The target is a META domain-containing protein from an unclassified Algoriphagus.

Target sequence: MAKNPDPKLRLTNIWKVLKVGNIENPKDYKSGEALAFEFDASAKTYFGNAGCNTIRGAIKENDGERLLLGPGMSTMMACPNMEAENEIKQALEAARSYQIQSNTLSLQDSVGNTLMTFQAID

Starting nanobody, numbered sequentially rather than by an antibody scheme: QVQLQESGGGLVQPGGSLRLSCAASGSLSKFIRLGWYRQAPGKQRELVAAIMNDIPPNYADSVKGRFTISRDNAKNTVYLQMNSLKPEDTAVYYCTAVSSKEFEQYWGQGTQVTVSS

A model of the two together, with the target as the first chain:
């Protein structure tokens, strides 16, 4: 769509994970491909790939700035390196706000520190 | 270049079933996400079902238990089995795929599903 007048609807998109914690461009363990998350502001859901396991849950709060995500349900695979997945789970649990500038989504904690960044798919 | 072609739409009575197919011009392994969206007249396009990597499929609440997304990698085809159809399911259904290399989304032309007496 060319226009989205409701700011909370800007979150609705497919987002490629750019960074989480100190990890740049985390990858899926099996395929080596980029990780993607989908947020749906209307359905109030999110789901995505955390690298080894997948995660899904609810969007509890979204007013275009504030964000609260419900507990994630994940698959239970074990992989040799779980660092990116652990960081992603922690970021989703700690998120309290977000900001979208251009095609970049940033999740932030309660004090404004960036937890995770994504690039929009279009 | 990726082409997606939907088929299987049509007119069906409430309670009926349809199976939509989406043929891809190349291997499904090139995509990190495959899905179905729908758009009813006067409404915004909405997610119906999606597969991402080896994740169990995600479904819109309105279709859970009635619709099933699946794939056949040998035929490069994605399916949407729609059971217990309701008039509210009337829409143009679009197949979509997100490429893993380019991280770009591709859309089919859509297929009309009409649920009416």
């Amino acid at each position: 769509m060319a226009k989205n007048p409701d700011p909370k609807l800007r979150l609705t998109n497919i987002w490629k994970v750019l960074k989480v914690g100190n990890i740049e461009n985390p990858k899926d363990y099996k395929s080596g491909e980029a990780l993607a998350f989908e947020f749906d502001a209307s359905a109030k859901t999110y789901f995505g790939n955390a690298g080894c396991n997948t995660i899904r849950g609810a969007i509890k709060e979204n007013d275009g700035e504030r964000l609260l995500l419900g507990p994630g349900m994940s698959t239970m695979m074990a992989c040799p390196n779980m660092e990116a997945e652990n960081e992603i789970k922690q970021a989703l649990e700690a998120a309290r706000s977000y900001q979208i500038q251009s095609n970049t989504l940033s999740l932030q904690d309660s004090v404004g520190n960036t937890l995770m960044t994504f690039q929009a798919i279009d | 270049q990726v082409q997606l072609q939907e088929s299987g739409g049509g007119l069906v009575q409430p309670g009926g079933s349809l199976r939509l197919s989406c043929a891809a011009s190349g291997s499904l392994s090139k995509f990190i996400r495959l899905g179905w969206y729908r758009q009813a007249p006067g409404k915004q396009r909405e997610l119906v079902a999606a597969i991402m990597n080896d994740i169990p499929p995600n479904y819109a609440d309105s279709v859970k238990g009635r619709f099933t997304i699946s794939r056949d990698n040998a035929k490069n085809t994605v399916y949407l089995q729609m059971n217990s159809l309701k008039p509210e399911d009337t829409a143009v259904y679009y197949c979509t795929a997100v490429s893993s290399k380019e991280f770009e989304q591709y859309w089919g032309q859509g297929t009309q599903v009409t649920v009416s007496s």

All structures and binding outcomes here are computed predictions, not laboratory measurements.

## Design 1: F103I

Problem: What happens when F103I replaces an aromatic ring in the binder's CDR3 with a branched aliphatic side chain?

Solution: The design is less likely to bind, by the model, so the starting nanobody remains the current lead. Neither version can be placed reliably on the target, which leaves no contacts to explain the difference.

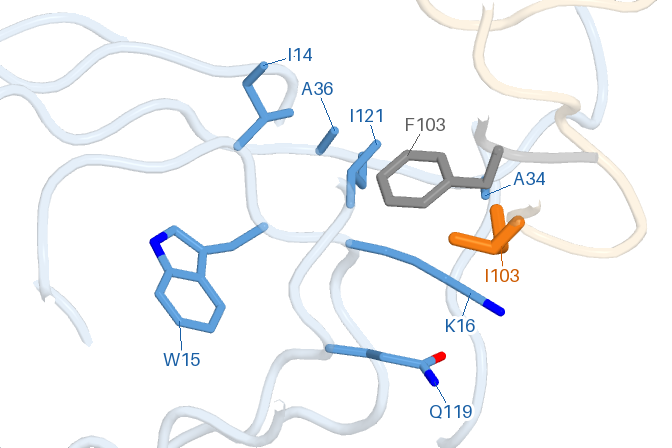
F103I near target I14, W15, K16 and I121, with the old side chain in gray, the new one in orange and target residues in blue. These views use one predicted model apiece and draw its polar contacts as dashes; the text counts only contacts that most of the models share.

## Design 2: F103Y

Problem: F103Y keeps that CDR3 ring and adds a hydroxyl. Does it help?

Solution: This design is expected to be a weaker binder, and F103 stays. Tyrosine makes the tip of the ring polar, but with both binding modes uncertain, the cause is unclear.

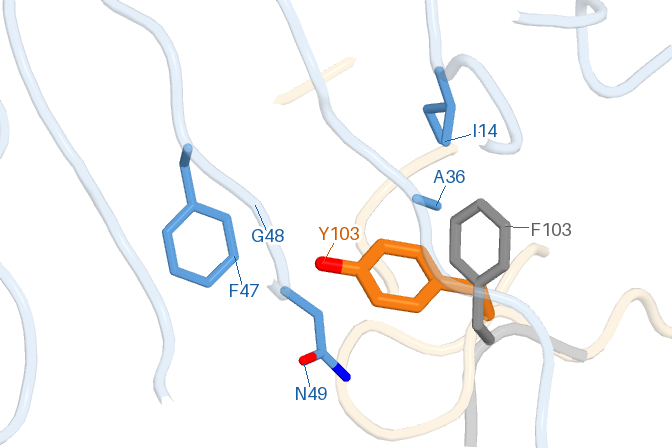
F103Y with target I14, A36, F47 and N49, the old binder superimposed on the new pose.

## Design 3: F103V

Problem: How does a small hydrophobic residue fare at the same position, with F103V?

Solution: By the score, it is inferior to the current lead. Valine offers less surface to bury than phenylalanine, although neither structure is dependable enough to show whether that matters.

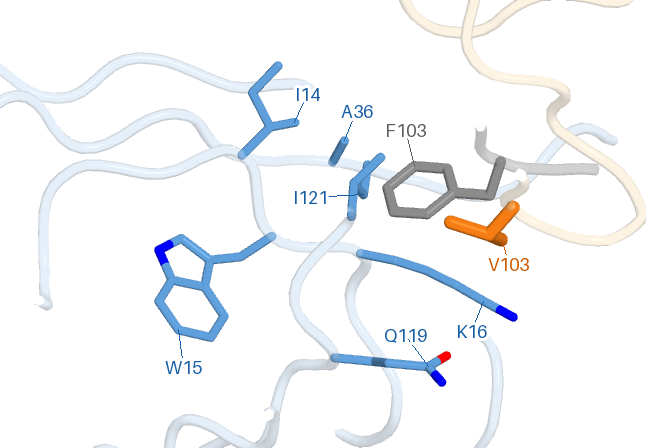
F103V beside target I14, W15, K16 and I121.

## Design 4: R33G

Problem: R33G removes a long, positively charged side chain from the binder's CDR1. What follows?

Solution: The model rates binding as less likely, and the substitution is dropped. The nanobody still has no settled position, so removing arginine is apparently not enough to establish one.

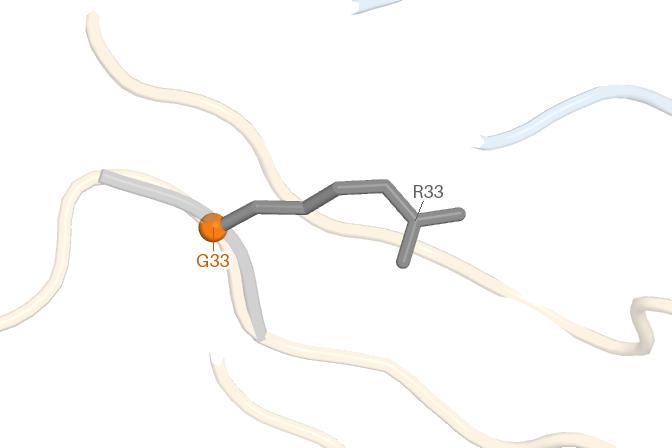
R33G, with the old binder overlaid on the new pose and no target residue near enough to draw.

## Design 5: S100R

Problem: What does S100R do by trading a small polar residue in the binder's CDR3 for a large positive one?

Solution: A weaker binder is expected, and the starting sequence keeps its place. The orientation is uncertain before and after, so no particular contact accounts for the result.

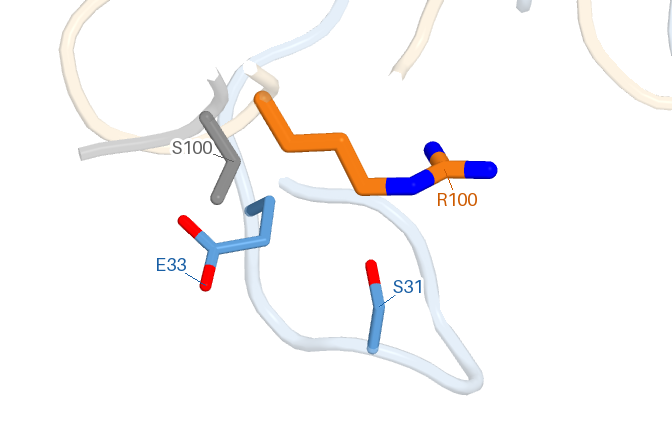
S100R near target S31 and E33.

## Design 6: R33Y

Problem: Back in CDR1, how does R33Y fare, exchanging arginine for a ring with a hydroxyl?

Solution: The design is more likely to bind, by the model, and becomes the current lead. Where R33 gives no reliable arrangement, binder Y33 rests against target strand residues I14 and E38 and hydrogen bonds to E38. Tyrosine plausibly suits this mixed patch by offering a ring to the hydrophobic surface and a hydrogen bond donor to the carboxylate.

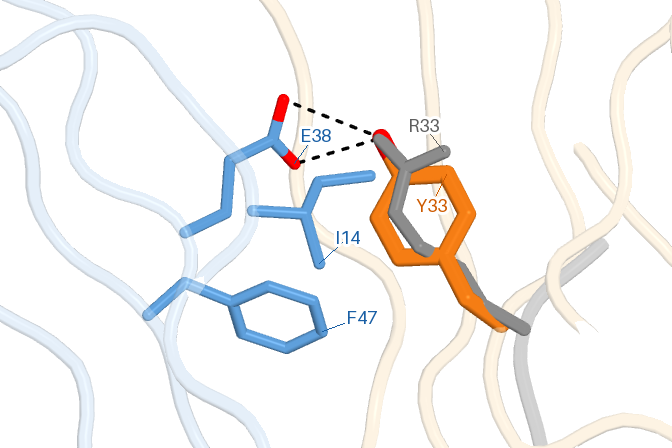
R33Y with target I14, E38 and F47.

## Design 7: P56D

Problem: With Y33 carried forward, P56D puts a negative charge in the binder's CDR2. What is the effect?

Solution: The result is far superior by the score and takes over as the current lead. Binder P56 makes a backbone hydrogen bond to target R56 and lies against target T75. Aspartate keeps the T75 contact and forms a salt bridge with target R56. That charge pairing, which proline cannot supply, is the likely source of the gain.

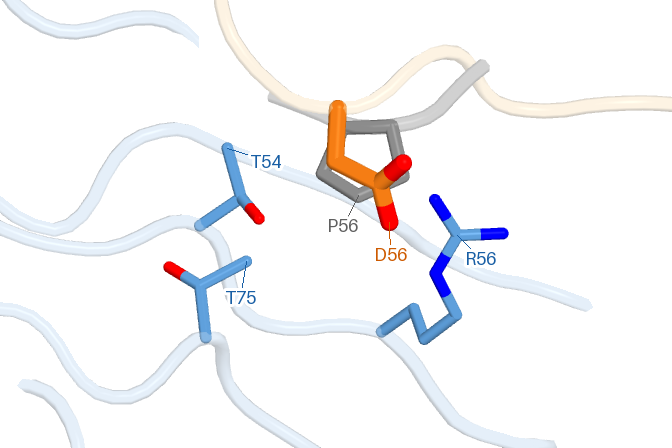
P56D with target T54, R56 and T75.

## Design 8: I32R

Problem: The current lead carries R33Y/P56D. What if I32R also turns a hydrophobic CDR1 residue into a charged one?

Solution: The design is expected to be a much weaker binder and is set aside. Binder I32 leans on E33 in a target loop, but with arginine the complex loses its well-defined arrangement. Perhaps the longer side chain cannot fit where isoleucine does. A nearby acid does not guarantee a salt bridge.

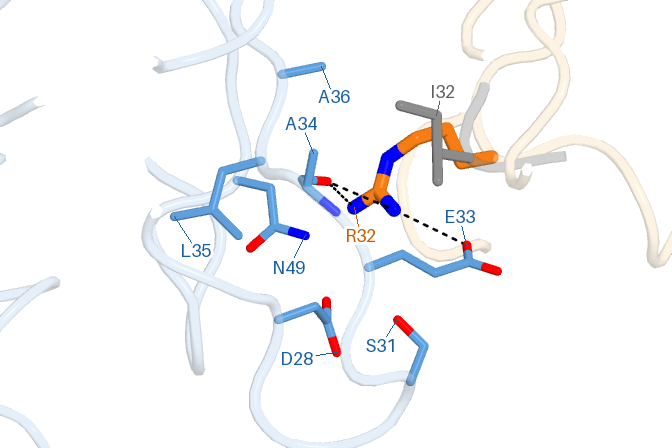
I32R among target D28, S31, E33, A34 and N49.

## Design 9: D56L

Problem: How does D56L, swapping the binder's CDR2 acid for a hydrophobic side chain, compare?

Solution: Binding becomes less likely in the model, so D56 stays. Leucine still touches target T75 but cannot form the salt bridge to target R56. Like the comparison with proline, this suggests that charge contributes more than packing alone can.

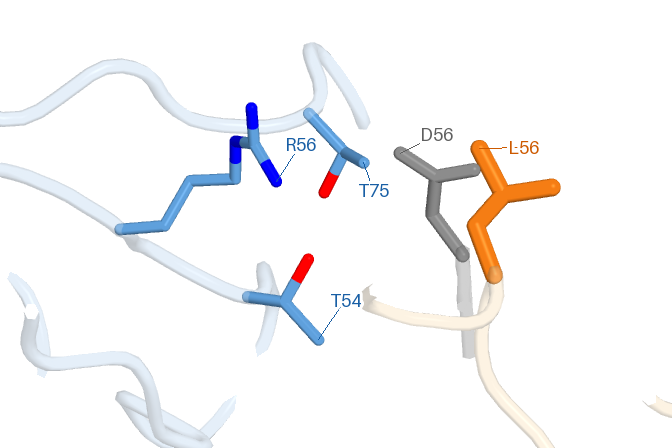
D56L beside target T54, R56 and T75.

## Design 10: Y33F

Problem: Y33F removes only the hydroxyl from the binder's CDR1 tyrosine. Which way does the prediction move?

Solution: The design is inferior by the score, and tyrosine is retained. Phenylalanine sits against target I14 and F47 but makes no hydrogen bond to E38. Two other links also disappear: the hydrogen bond from binder framework Y37 to target E38, and the salt bridge from binder D56 to target R56. The hydroxyl may therefore help align the wider interface.

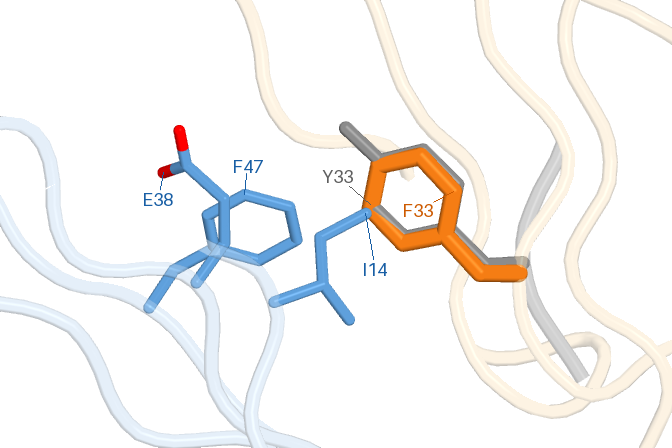
Y33F with target I14, E38 and F47.

## Design 11: Y33L

Problem: What about Y33L, which puts an aliphatic side chain at that position?

Solution: By the model, it is far less likely to bind than the current lead. Tyrosine's contacts with target I14 and E38 give way to an uncertain binding mode. Of the residues tried here, only tyrosine and phenylalanine yield a defined complex, suggesting that an aromatic ring helps seat the nanobody.

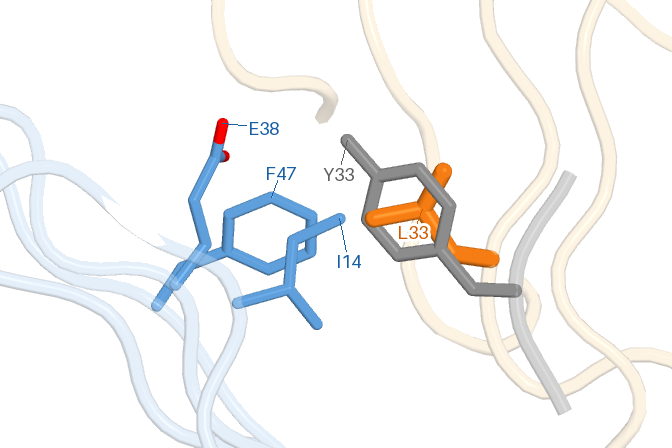
Y33L near target I14, E38 and F47.

## Design 12: F103R

Problem: How does the current lead respond when F103R brings a positive charge into CDR3?

Solution: A much weaker binder is expected, so F103 remains. In the current lead, it nestles among target I14, W15, K16, A36, A120 and I121, with a hydrogen bond between its backbone and that of target D122. With arginine the nanobody sits differently, and R103 forms a salt bridge with target D28 and touches T54. The new pairing apparently cannot compensate for leaving a largely hydrophobic patch.

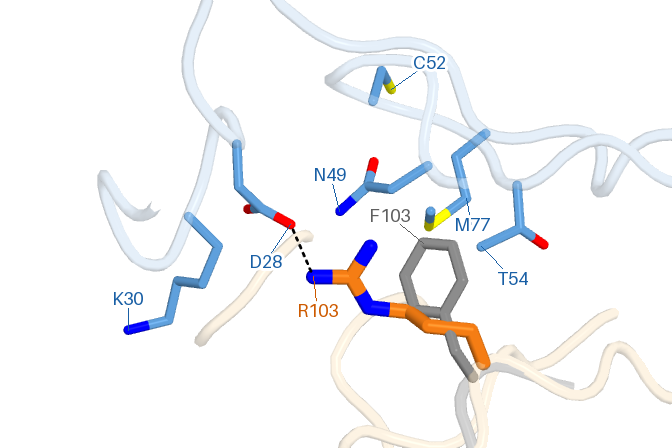
F103R with target D28, K30, N49 and T54, the old binder superimposed on the new pose.

## Design 13: N58F

Problem: N58F replaces a polar amide in the binder's CDR2 with an aromatic ring. How does that trade work out?

Solution: The design is expected to be a stronger binder and is the new current lead. Binder N58 touches target F47 and hydrogen bonds to target R56. Phenylalanine gives up that bond but packs against both residues, and binder framework L47 now meets target F47 too. Broader packing over these strands seems to outweigh the lost hydrogen bond.

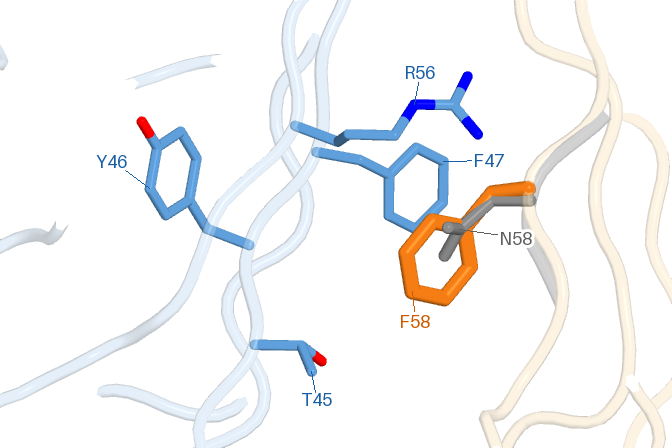
N58F with target T45, Y46, F47 and R56.

## Design 14: F103D

Problem: On top of R33Y/P56D/N58F, what does F103D do by placing a short acid in CDR3?

Solution: It is far inferior by the score and is not kept. The ring's contacts around target I14, W15 and I121 are gone, and no trustworthy arrangement emerges. Since both charges fare badly here, the patch probably favors a large nonpolar group.

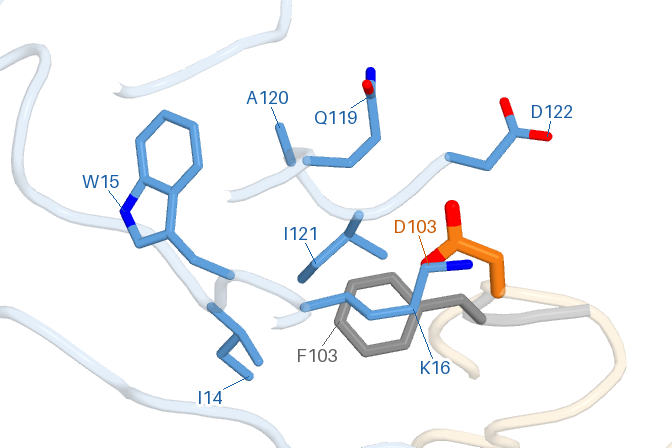
F103D overlaid on the earlier design's pose, with target I14, W15, K16, I121 and D122.

## Design 15: N53G

Problem: What happens when N53G removes a polar side chain from the binder's CDR2?

Solution: The model finds this design less likely to bind, so N53 stays. Asparagine only grazes target D28, N49 and T54, and glycine makes no consistent contact. Such faint contacts hardly explain the loss, though extra loop flexibility from glycine might contribute.

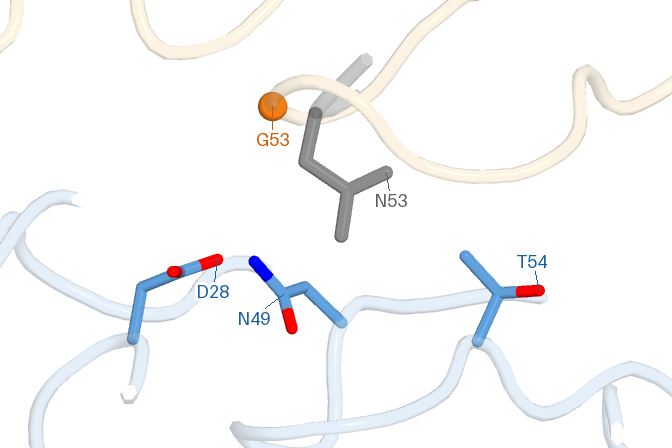
N53G near target D28, N49 and T54.

## Design 16: F58V

Problem: F58V keeps this CDR2 position hydrophobic but makes it smaller. How does it compare?

Solution: The design is expected to be a far weaker binder, and F58 is retained. Valine still touches target F47 but no longer reaches target R56. Binder I55 also loses its contact with target M77, and binder D56 loses its salt bridge. The larger ring may help hold the target arginine and the neighboring CDR2 residues together.

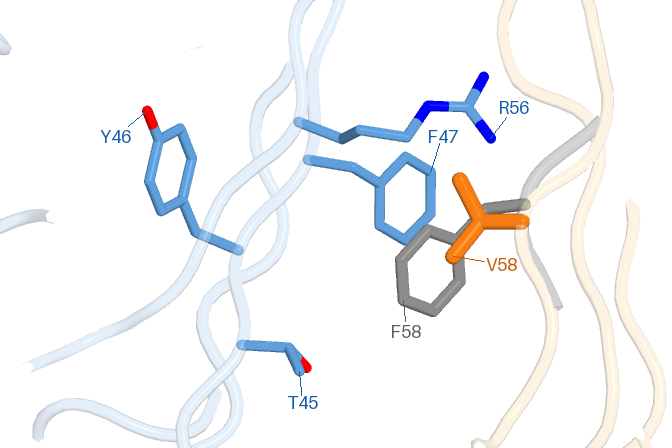
F58V beside target T45, Y46, F47 and R56.

## What the target wants

The best design overall is R33Y/P56D/N58F, which has a confidently modelled interface and is far more likely to bind than the starting nanobody, by the model.

Final sequence: QVQLQESGGGLVQPGGSLRLSCAASGSLSKFIYLGWYRQAPGKQRELVAAIMNDIDPFYADSVKGRFTISRDNAKNTVYLQMNSLKPEDTAVYYCTAVSSKEFEQYWGQGTQVTVSS

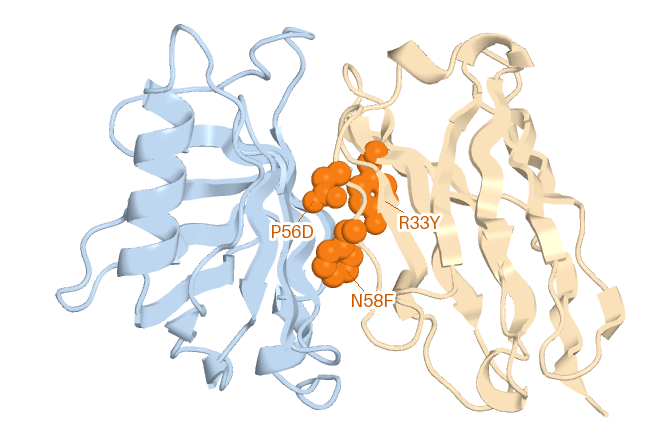
The whole final complex, with the target in pale blue, the binder in pale orange and the R33Y/P56D/N58F side chains as orange spheres.

The predictions favor aromatic packing on the target's strands, supported by well-placed polar groups. Binder position 33 does best with tyrosine, which covers target I14 and F47 and hydrogen bonds to E38, as binder Y37 also does. Position 56 favors aspartate to pair with target R56, and position 58 favors phenylalanine against target F47 and R56. At position 103, phenylalanine covers the patch around target I14, W15 and I121 and outperforms every replacement tried, although isoleucine, valine and tyrosine are compared only before a clear binding mode appears.

The predictions also favor keeping binder I32 and S100, both beside target E33, along with N53. They argue against shrinking the aromatic residues, removing the Y33 hydroxyl or the D56 charge, placing arginine at 32 or 100, and putting either charge at 103.